User: Here are a target, the PqqD family peptide modification chaperone from Microbacterium esteraromaticum, and an 85-residue minibinder.

Target: MRIADSVAWTDNGGRVVVLDLAEPASAPIALEASAASIWHEIAGRDDIRIDALLTSLASAFETTESEIRQDVETVVARLVESRLLVP

Starting binder: SFAFYLVLGLSKKYRKRLQRIIQEVKEKIEELKRGEESDESDDSDDISVSEIVKIVLKLLLKIANGDDPEEAVAKLEKKVQKLLQ

Predicted structure:
């Protein structure tokens, strides 16, 4: 999965603002907390698999993949549904 | 603990102003992209797509902080108006 090419974003270290430049009807969104961390981990690579993402985030959050899997998959699914990520 | 937030929280009044501004920015970006492809480009006073995007995203980040929505939205409106002239 990767960030869609038409998406522009910026951050202040704790919040990410995201805007899809190709979709006329889309509104800008803000990602906070763990959603911002997920975004940064995806943005740090050209293409990342869900298993590599979970391994990386579990390490960063000092927890297990099983503890975070459902929440991470939910965030990723919503970002894909909004066309901000490409699977 | 894991938290998920997907919010740009503004009252309905400011959301409509923001939607108008963002639509205008997207239209300008498309115009500039056509200019970059075309043989009509010149080197005088052209603002780049990347500069517009950086400015707009920075101001949107201030809006997302939510401290003073009228001031933040008005500043974005003024800046976009300047960028579009």
């Amino acid at each position: 999965m990767r960030i869609a090419d038409s998406v522009a974003w910026t951050d202040n270290g704790g919040r990410v603002v995201v805007l899809d430049l190709a979709e006329p009807a889309s509104a800008p969104i803000a990602l906070e907390a763990s959603a911002a961390s997920i975004w940064h981990e995806i943005a740090g690579r050209d293409d990342i698999r869900i298993d590599a993402l979970l391994t990386s985030l579990a390490s960063a959050f000092e927890t297990t993949e099983s503890e975070i899997r459902q929440d991470v998959e939910t965030v990723v699914a919503r970002l894909v549904e909004s066309r901000l990520l490409v699977p | 603990s894991f938290a998920f937030y997907l919010v740009l929280g503004l009252s309905k009044k400011y959301r409509k102003r923001l939607q108008r501004i963002i639509q205008e920015v997207k239209e300008k970006i498309e115009e500039l992209k056509r200019g970059e492809e075309s043989d009509e480009s010149d080197d005088s006073d052209d603002i780049s797509v990347s500069e517009i995007v950086k400015i707009v995203l920075k101001l949107l980040l201030k809006i997302a902080n939510g401290d003073d929505p009228e001031e933040a939205v008005a500043k974005l409106e003024k800046k976009v108006q300047k960028l579009l002239q």

How does the binder sit?

Reply: All structures and binding outcomes here are computed, and none comes from an assay. The binder's N-terminal stretch runs along target residues 28 to 34, with Phe2 against a helical patch. From its first helix, Lys26 hydrogen-bonds to the target's loop spanning Asp20 to Ser26. Its second helix lays Leu57, Leu60 and Leu61 over the target's strands, around Thr10 and Val17.

User: Tell me whether Phe4→His + Lys26→Glu binds better or worse than the start. Binder Phe4 only grazes target Ala35, while Lys26 holds that loop.

Reply: Far worse, by prediction, with no reliable placement of the binder. Glutamate cannot donate hydrogen bonds to the loop's backbone oxygens, a plausible cause, though His4 may contribute.

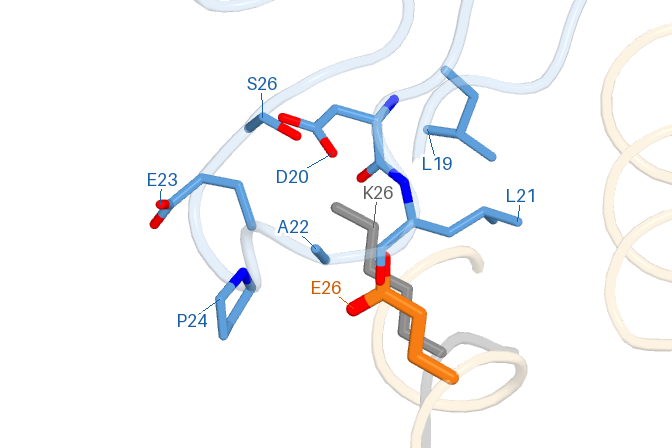
Lys26→Glu, overlaid on the earlier pose, by target Asp20, Glu23 and Ser26, with the old side chain gray, the new orange and target residues blue. These views use one predicted model apiece and draw its polar contacts as dashes; a bond that most other predictions lack is treated as absent in the text.

User: How does Phe4→Met + Leu61→Tyr look? Binder Phe4 brushes target Ala35, and Leu61 rests on target Asp11, Asn12, Arg15 and Val17.

Reply: Very poor: predicted binding deteriorates sharply, and the docking is uncertain. Tyrosine may fit leucine's site badly, but its effect cannot be separated from methionine's.

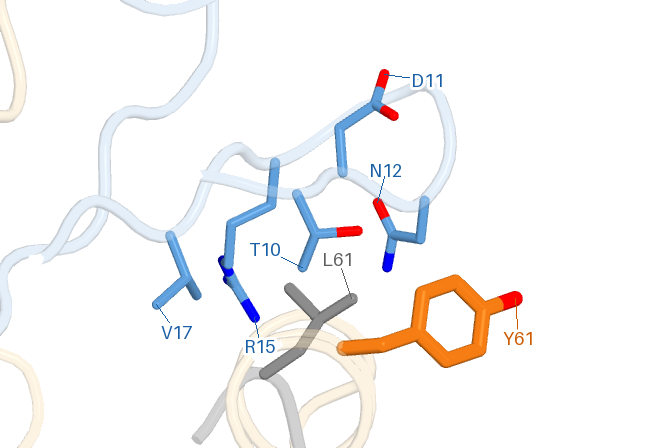
Leu61→Tyr, overlaid on the earlier pose, near target Asn12, Arg15 and Val17.

User: What does Lys26→Phe + Leu60→Lys do to recognition? Binder Lys26 bonds to the target's loop, and Leu60 covers target Val17 and Pro28.

Reply: Predicted recognition suffers badly, and no dependable pose emerges. Phenylalanine has no side-chain donor for the loop, and lysine brings charge to a nonpolar patch. Either could be responsible.

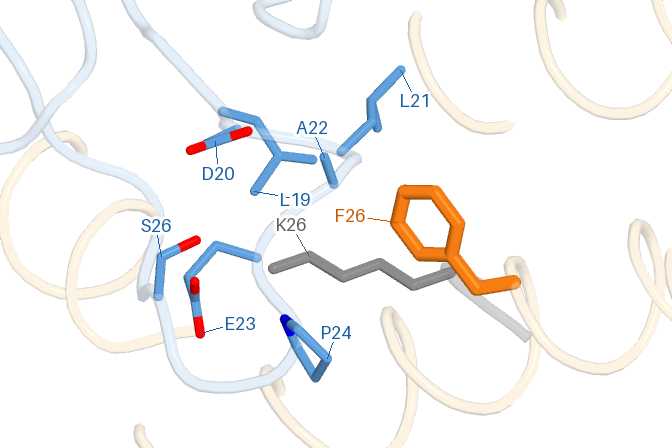
Lys26→Phe, overlaid on the earlier pose, beside target Asp20, Glu23 and Ser26.

User: Is Gln23→Glu + Lys26→Arg a better binder than the start? Binder Gln23 skims target Pro24, and Lys26 bonds to target Asp20, Glu23 and Ser26.

Reply: Yes, it is predicted to be better, and it becomes the current lead. Binder Arg26 keeps those hydrogen bonds and also lies against target Leu21. Binder Glu23 bonds to the backbone of target Ala25, and binder Ile22 reaches target Leu19. The pair probably complements the loop well, with arginine donating to backbone oxygens and glutamate accepting from a backbone NH.

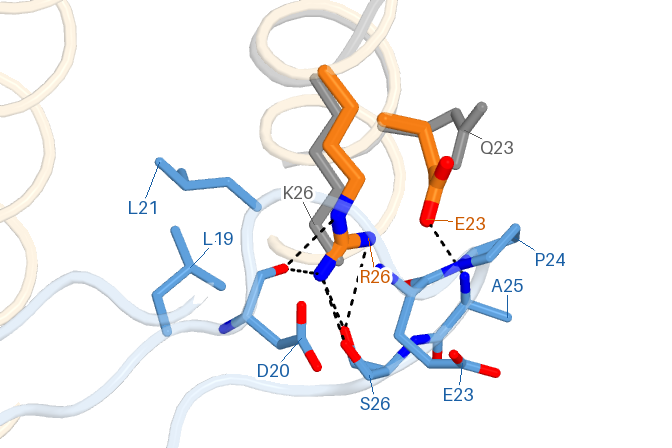
Lys26→Arg and Gln23→Glu along target Asp20, Leu21, Glu23, Ala25 and Ser26.

User: Sort Leu6→Ile + Leu60→Ile as stronger, weaker or no change. In the current lead, Leu6 meets target Leu31 and Arg78, and Leu60 meets target Val17 and Pro28.

Reply: Much weaker, as modelled, without a trustworthy pose. Isoleucine is as hydrophobic as leucine but branches nearer the backbone, so shape may matter at one or both sites.

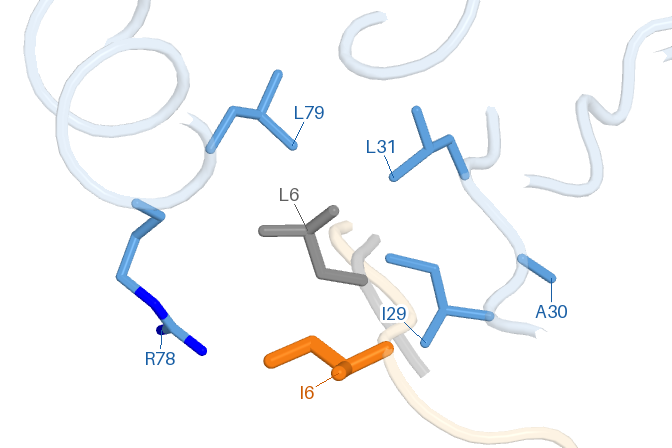
Leu6→Ile near target Ile29, Leu31 and Arg78.

User: Is Ile22→Thr + Ser44→Ala better or worse than the current lead? Binder Ile22 touches target Leu19 and Pro28, while Ser44 has no lasting contact.

Reply: Worse, in the prediction. Thr22 keeps target Leu19 but loses Pro28. Binder Glu23 loses its bond to target Ala25, and Arg26 its bonds to the backbone of target Asp20 and Ser26. The smaller, polar threonine may support this region less well, though Ala44 could act indirectly.

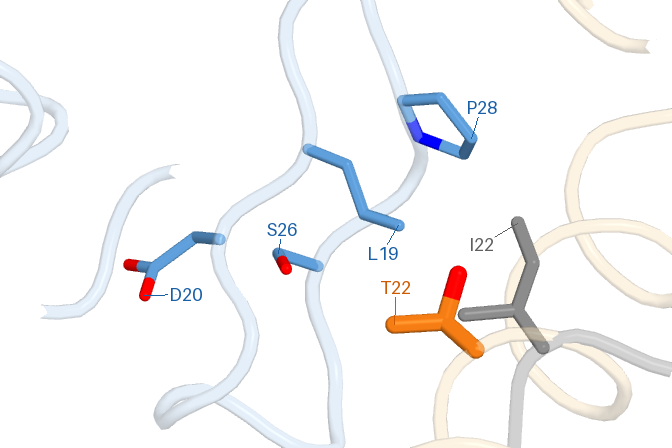
Ile22→Thr beside target Leu19 and Pro28.

User: How does Val7→Ser + Ala64→Phe look? The backbone of binder Val7 pairs with that of target Ala30, and the backbone of Ala64 bonds to target Arg15.

Reply: Poor; computed binding declines. Both bonds survive, and Phe64 adds contact with target Val17, Pro28, Ile29 and Ala30, but binder Glu23 lets go of target Ala25. The contacts do not clearly explain the decline.

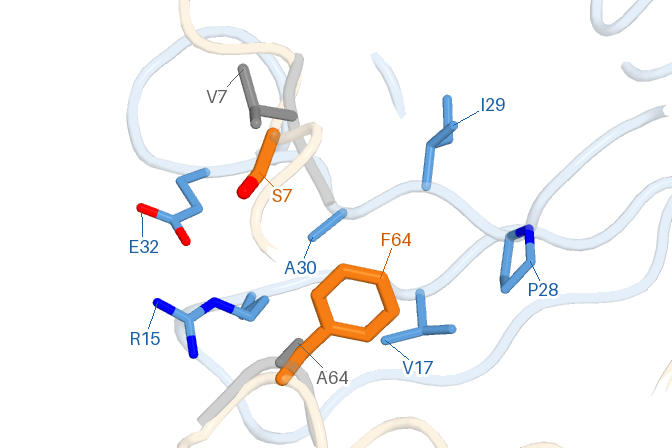
Ala64→Phe and Val7→Ser near target Arg15, Val17, Pro28 and Ala30.

User: Help me understand how Leu8→Tyr + Leu61→Lys affects recognition. Binder Leu8 leans on target Pro28, and Leu61 on target Thr10, Asp11, Asn12, Arg15 and Val17.

Reply: Recognition is expected to suffer greatly, and the binder finds no convincing position. Lysine would put positive charge near target Arg15, and tyrosine might crowd Pro28.

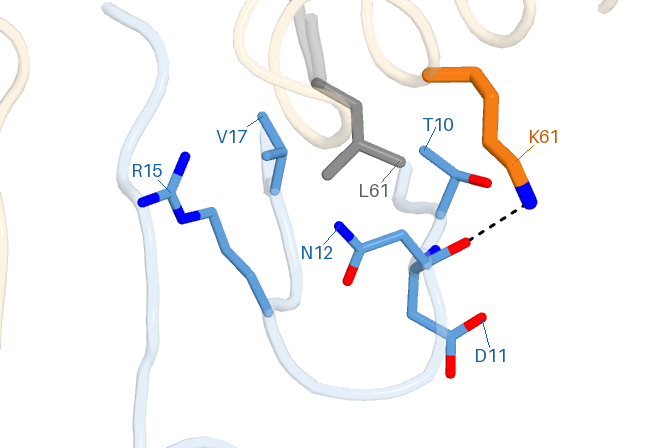
Leu61→Lys among target Thr10, Asn12, Arg15 and Val17.

User: Does Tyr5→His + Val7→Ser beat the current lead? Binder Tyr5 only lightly touches target Ala30, Leu31, Glu32 and Ala35, and Val7 pairs with the backbone of target Ala30.

Reply: Yes, it is the better binder by prediction, and is now the current lead. The strand pairing shifts: binder Ser7 bonds backbone to backbone with target Pro28, His5 with Ala30, and Ala3 with Glu32. His5 also rests against target Ala30 and Glu32, and binder Phe2 gains target Val75. This longer run of backbone bonds probably explains the gain. Ser7 did not shift the pairing alongside Phe64, but neither change is tested alone.

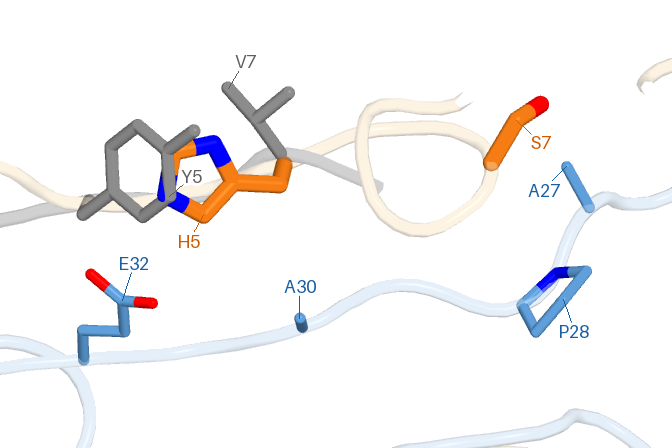
Tyr5→His and Val7→Ser along target Pro28, Ala30 and Glu32, with the old binder overlaid on the new pose.

User: Classify Leu8→Val + Gln19→Ala as stronger, weaker or no change. Binder Leu8 now nestles among target Val17, Pro28, Ile29 and Ala30, and Gln19 grazes target Ala25.

Reply: A much weaker binder is predicted. Val8 merely brushes target Ile29, and Ala19 has no stable contact. The binder moves, its Phe2 trading target Val75 for Phe61 and Ile68, and its Ala3 trading target Glu32 for Ser34. Valine may be too short to fill leucine's site, although Ala19 could share the blame.

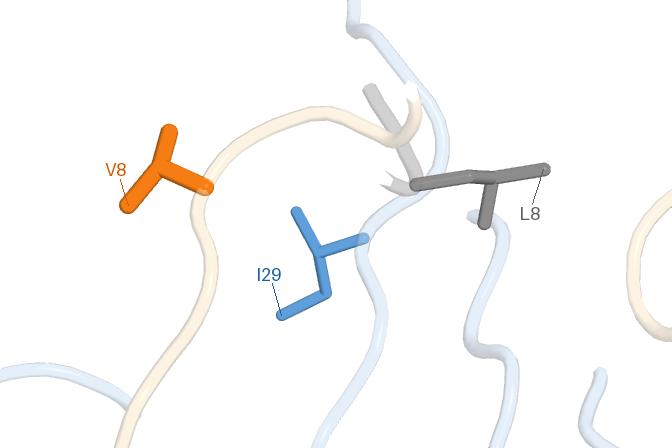
Leu8→Val near target Ile29, with the old binder overlaid on the new pose.

User: Tell me whether Leu60→Ile + Leu61→Asp helps or hurts. Both binder leucines touch target Val17, and Leu61 also covers target Thr10, Asp11, Asn12 and Arg15.

Reply: It hurts predicted binding severely. Asp61 still touches target Val17, hydrogen-bonds to Asn12 and forms a salt bridge with Arg15, but Ile60 loses steady contact. The pose shifts, separating binder Phe2 from target Val75 and Ala3 from Glu32. The new polar bonds apparently cannot make up for the lost packing.

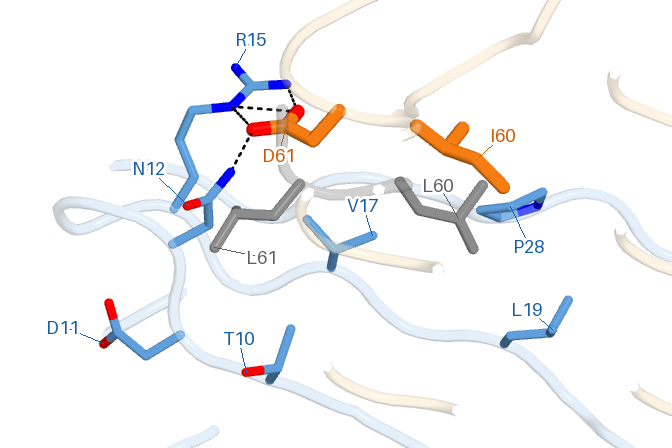
Leu61→Asp and Leu60→Ile near target Asn12, Arg15 and Val17.

User: What is the outlook for Leu6→Ile + Leu61→Asp? Binder Leu6 now touches target Ala27, and Leu61 spans the target patch from Thr10 to Val17.

Reply: Very poor, with a steep fall in modelled binding and no credible pose. Losing leucine's nonpolar cover at 61 is a likely factor, but Ile6 has also appeared in another much weaker variant.

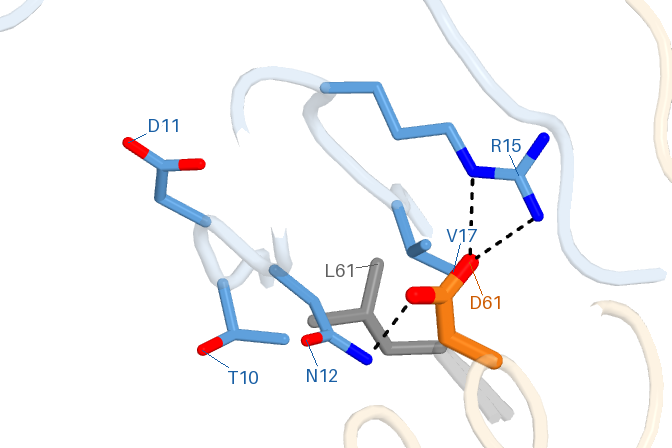
Leu61→Asp by target Thr10, Asn12, Arg15 and Val17.

User: How does Phe4→Asn + Ala64→Phe affect recognition? In the current lead, Phe4 sits against target Ile29, Leu31, Arg78 and Leu79, and the backbone of Ala64 bonds to target Arg15.

Reply: Predicted recognition suffers heavily. Asn4 holds no steady contact, and binder Phe2 and Ala3 lose target Val75 and Glu32, respectively. Phe64 keeps the Arg15 bond and again reaches target Val17, Pro28, Ile29 and Ala30. Small, polar asparagine probably cannot replace the ring in its mostly hydrophobic site, and Phe64 may carry its own cost.

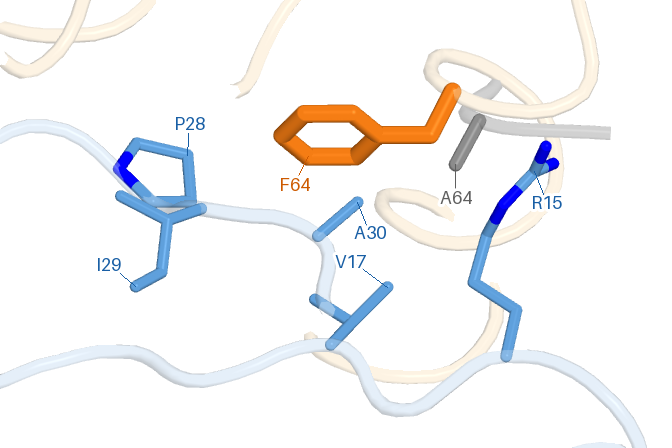
Ala64→Phe near target Arg15, Val17, Pro28, Ile29 and Ala30.

User: Would Leu61→Asp + Ala64→Phe be a better binder than the current lead? Both original binder residues contact target Arg15, and Leu61 also covers target Thr10, Asp11, Asn12 and Val17.

Reply: No, a far poorer one is predicted. Asp61 bonds to target Asn12 and Arg15, while Phe64 lies on target Val17 and residues 28 to 30 but loses its Arg15 bond. The binder shifts, giving up target Val75 and Glu32. Local gains seem to come at the expense of the overall fit.

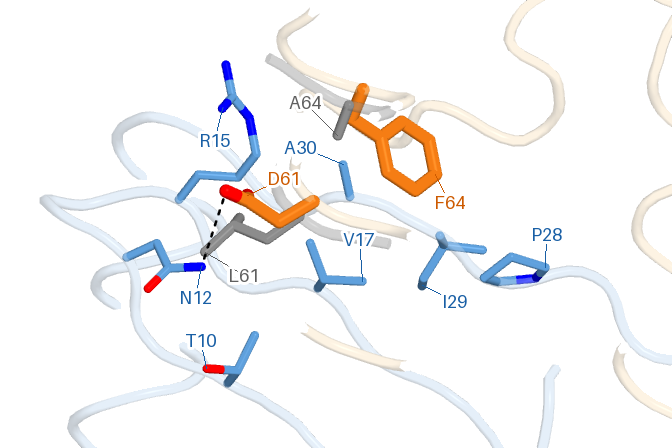
Leu61→Asp and Ala64→Phe near target Asn12, Arg15, Val17 and Pro28.

User: Sort Leu6→Ile + Leu60→Ile on the current lead: stronger, weaker or no change? Here binder Leu6 touches target Ala27, and Leu60 touches target Val17.

Reply: Far weaker in the prediction, as before. Ile6 meets target Ile29, and Ile60 meets target Val17 and Pro28. However, binder Ala3 and His5 lose their backbone bonds to target Glu32 and Ala30. That suggests the strand has slipped out of register, though either isoleucine could be the cause.

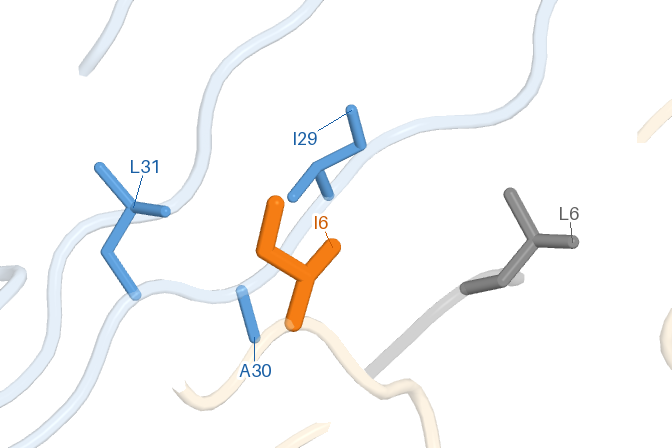
Leu6→Ile near target Ile29, Ala30 and Leu31, with the old binder overlaid on the new pose.

User: Does His5→Gly + Arg26→Lys leave binding better or worse? Binder His5 pairs with target Ala30 and touches Glu32, and Arg26 bonds to the target's loop and touches its Leu21.

Reply: Worse, as computed. Lys26 retains the loop's hydrogen bonds, touching target Leu19 and Pro24 in place of Leu21. Gly5 only skims target Ala30 and Leu31, while binder Ala3 loses target Glu32 and Leu6 loses Ala27. Flexible glycine probably loosens the strand, but lysine may cost something too.

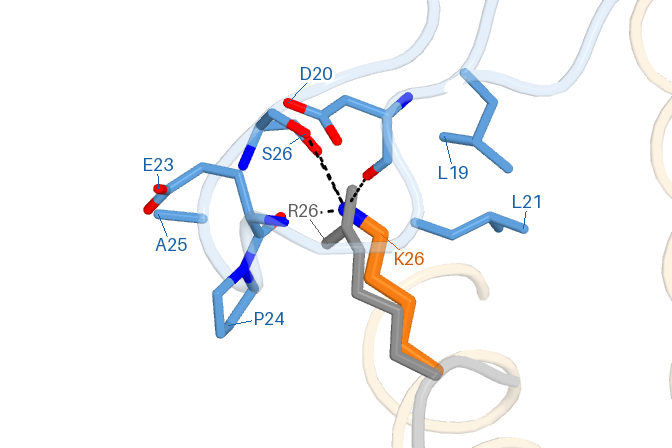
Arg26→Lys beside target Leu19, Asp20, Leu21, Glu23, Pro24 and Ser26.

User: How about Gln19→Ala + Leu61→Asp? Binder Gln19 makes glancing contact with target Ala25, and Leu61 lies over target Thr10, Asp11, Asn12, Arg15 and Val17.

Reply: Very poor: expected binding drops sharply, and the placement is unreliable. Leu61 has much more contact to lose, making aspartate the likelier cause, though Ala19 is not cleared.

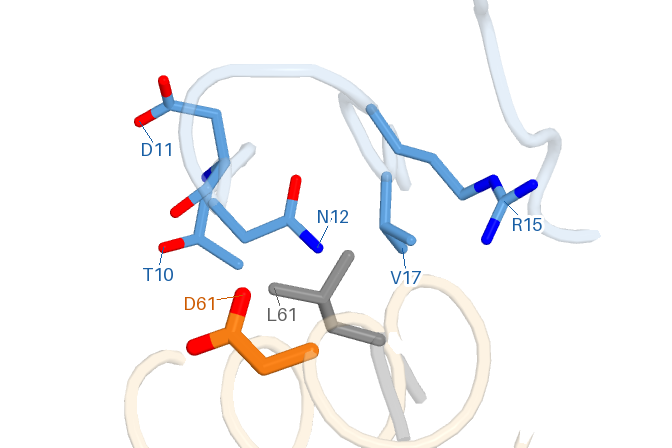
Leu61→Asp, overlaid on the earlier pose, near target Asn12, Arg15 and Val17.

User: What is the effect of Lys54→Ser + Leu61→Asp on recognition? Binder Lys54 has no persistent target contact, and Leu61 occupies the same patch as before.

Reply: Modelled recognition suffers greatly, with no well-defined pose. Every variant carrying Asp61 fares far worse whatever its partner change, which suggests that this site needs leucine's nonpolar surface more than a charge to pair with target Arg15.

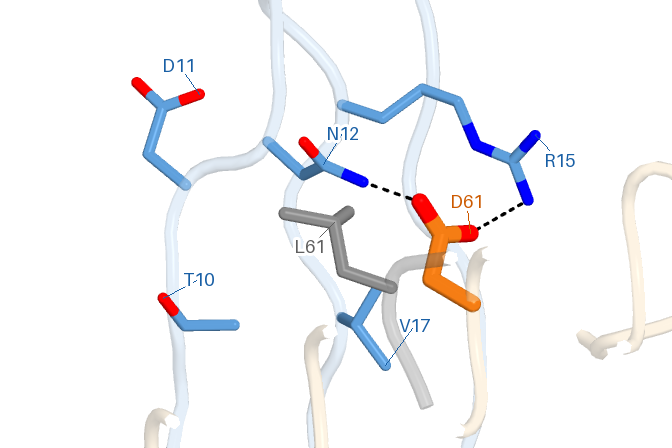
Leu61→Asp among target Thr10, Asp11, Asn12, Arg15 and Val17.

User: Which design comes out best overall?

Reply: The one carrying Tyr5→His + Val7→Ser + Gln23→Glu + Lys26→Arg. It is predicted to bind far better than the start, with a confidently modelled interface.

Final binder: SFAFHLSLGLSKKYRKRLQRIIEEVREKIEELKRGEESDESDDSDDISVSEIVKIVLKLLLKIANGDDPEEAVAKLEKKVQKLLQ

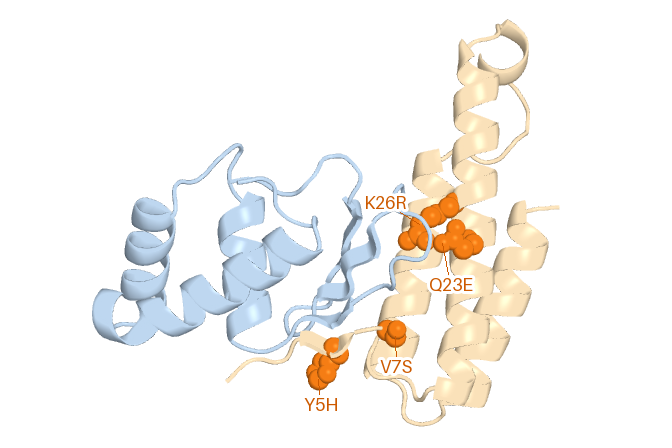
The whole final complex, with the target pale blue, the binder pale orange and side chains that differ from the start as orange spheres.

User: What does this target want from a binder?

Reply: The changes all come in pairs, so individual preferences are inferences. The predictions favor an N-terminal strand whose residues 3, 5 and 7 pair with the backbone of target Glu32, Ala30 and Pro28, as seen with His5 and Ser7. Large hydrophobic side chains flank those bonds: binder Phe2 by target Val75, Phe4 by Leu31 and Leu79, and Leu8 by Val17 and Pro28.

At the target's loop from Asp20 to Ser26, they favor a positive hydrogen-bond donor at binder position 26, best seen as arginine together with Glu23, with nonpolar Ile22 nearby. Over the target's strands, they favor keeping binder Leu57, Leu60 and Leu61, with small Ala64 by target Arg15.

They disfavor variants with a small polar residue at binder position 4 or 22, glycine at 5, isoleucine at 6 or 60, valine or tyrosine at 8, glutamate or phenylalanine at 26, charge at 60 or 61, and aromatic bulk at 61 or 64. On the lead that has the full strand pairing, a new salt bridge or extra packing never makes up for disturbing it in these predictions.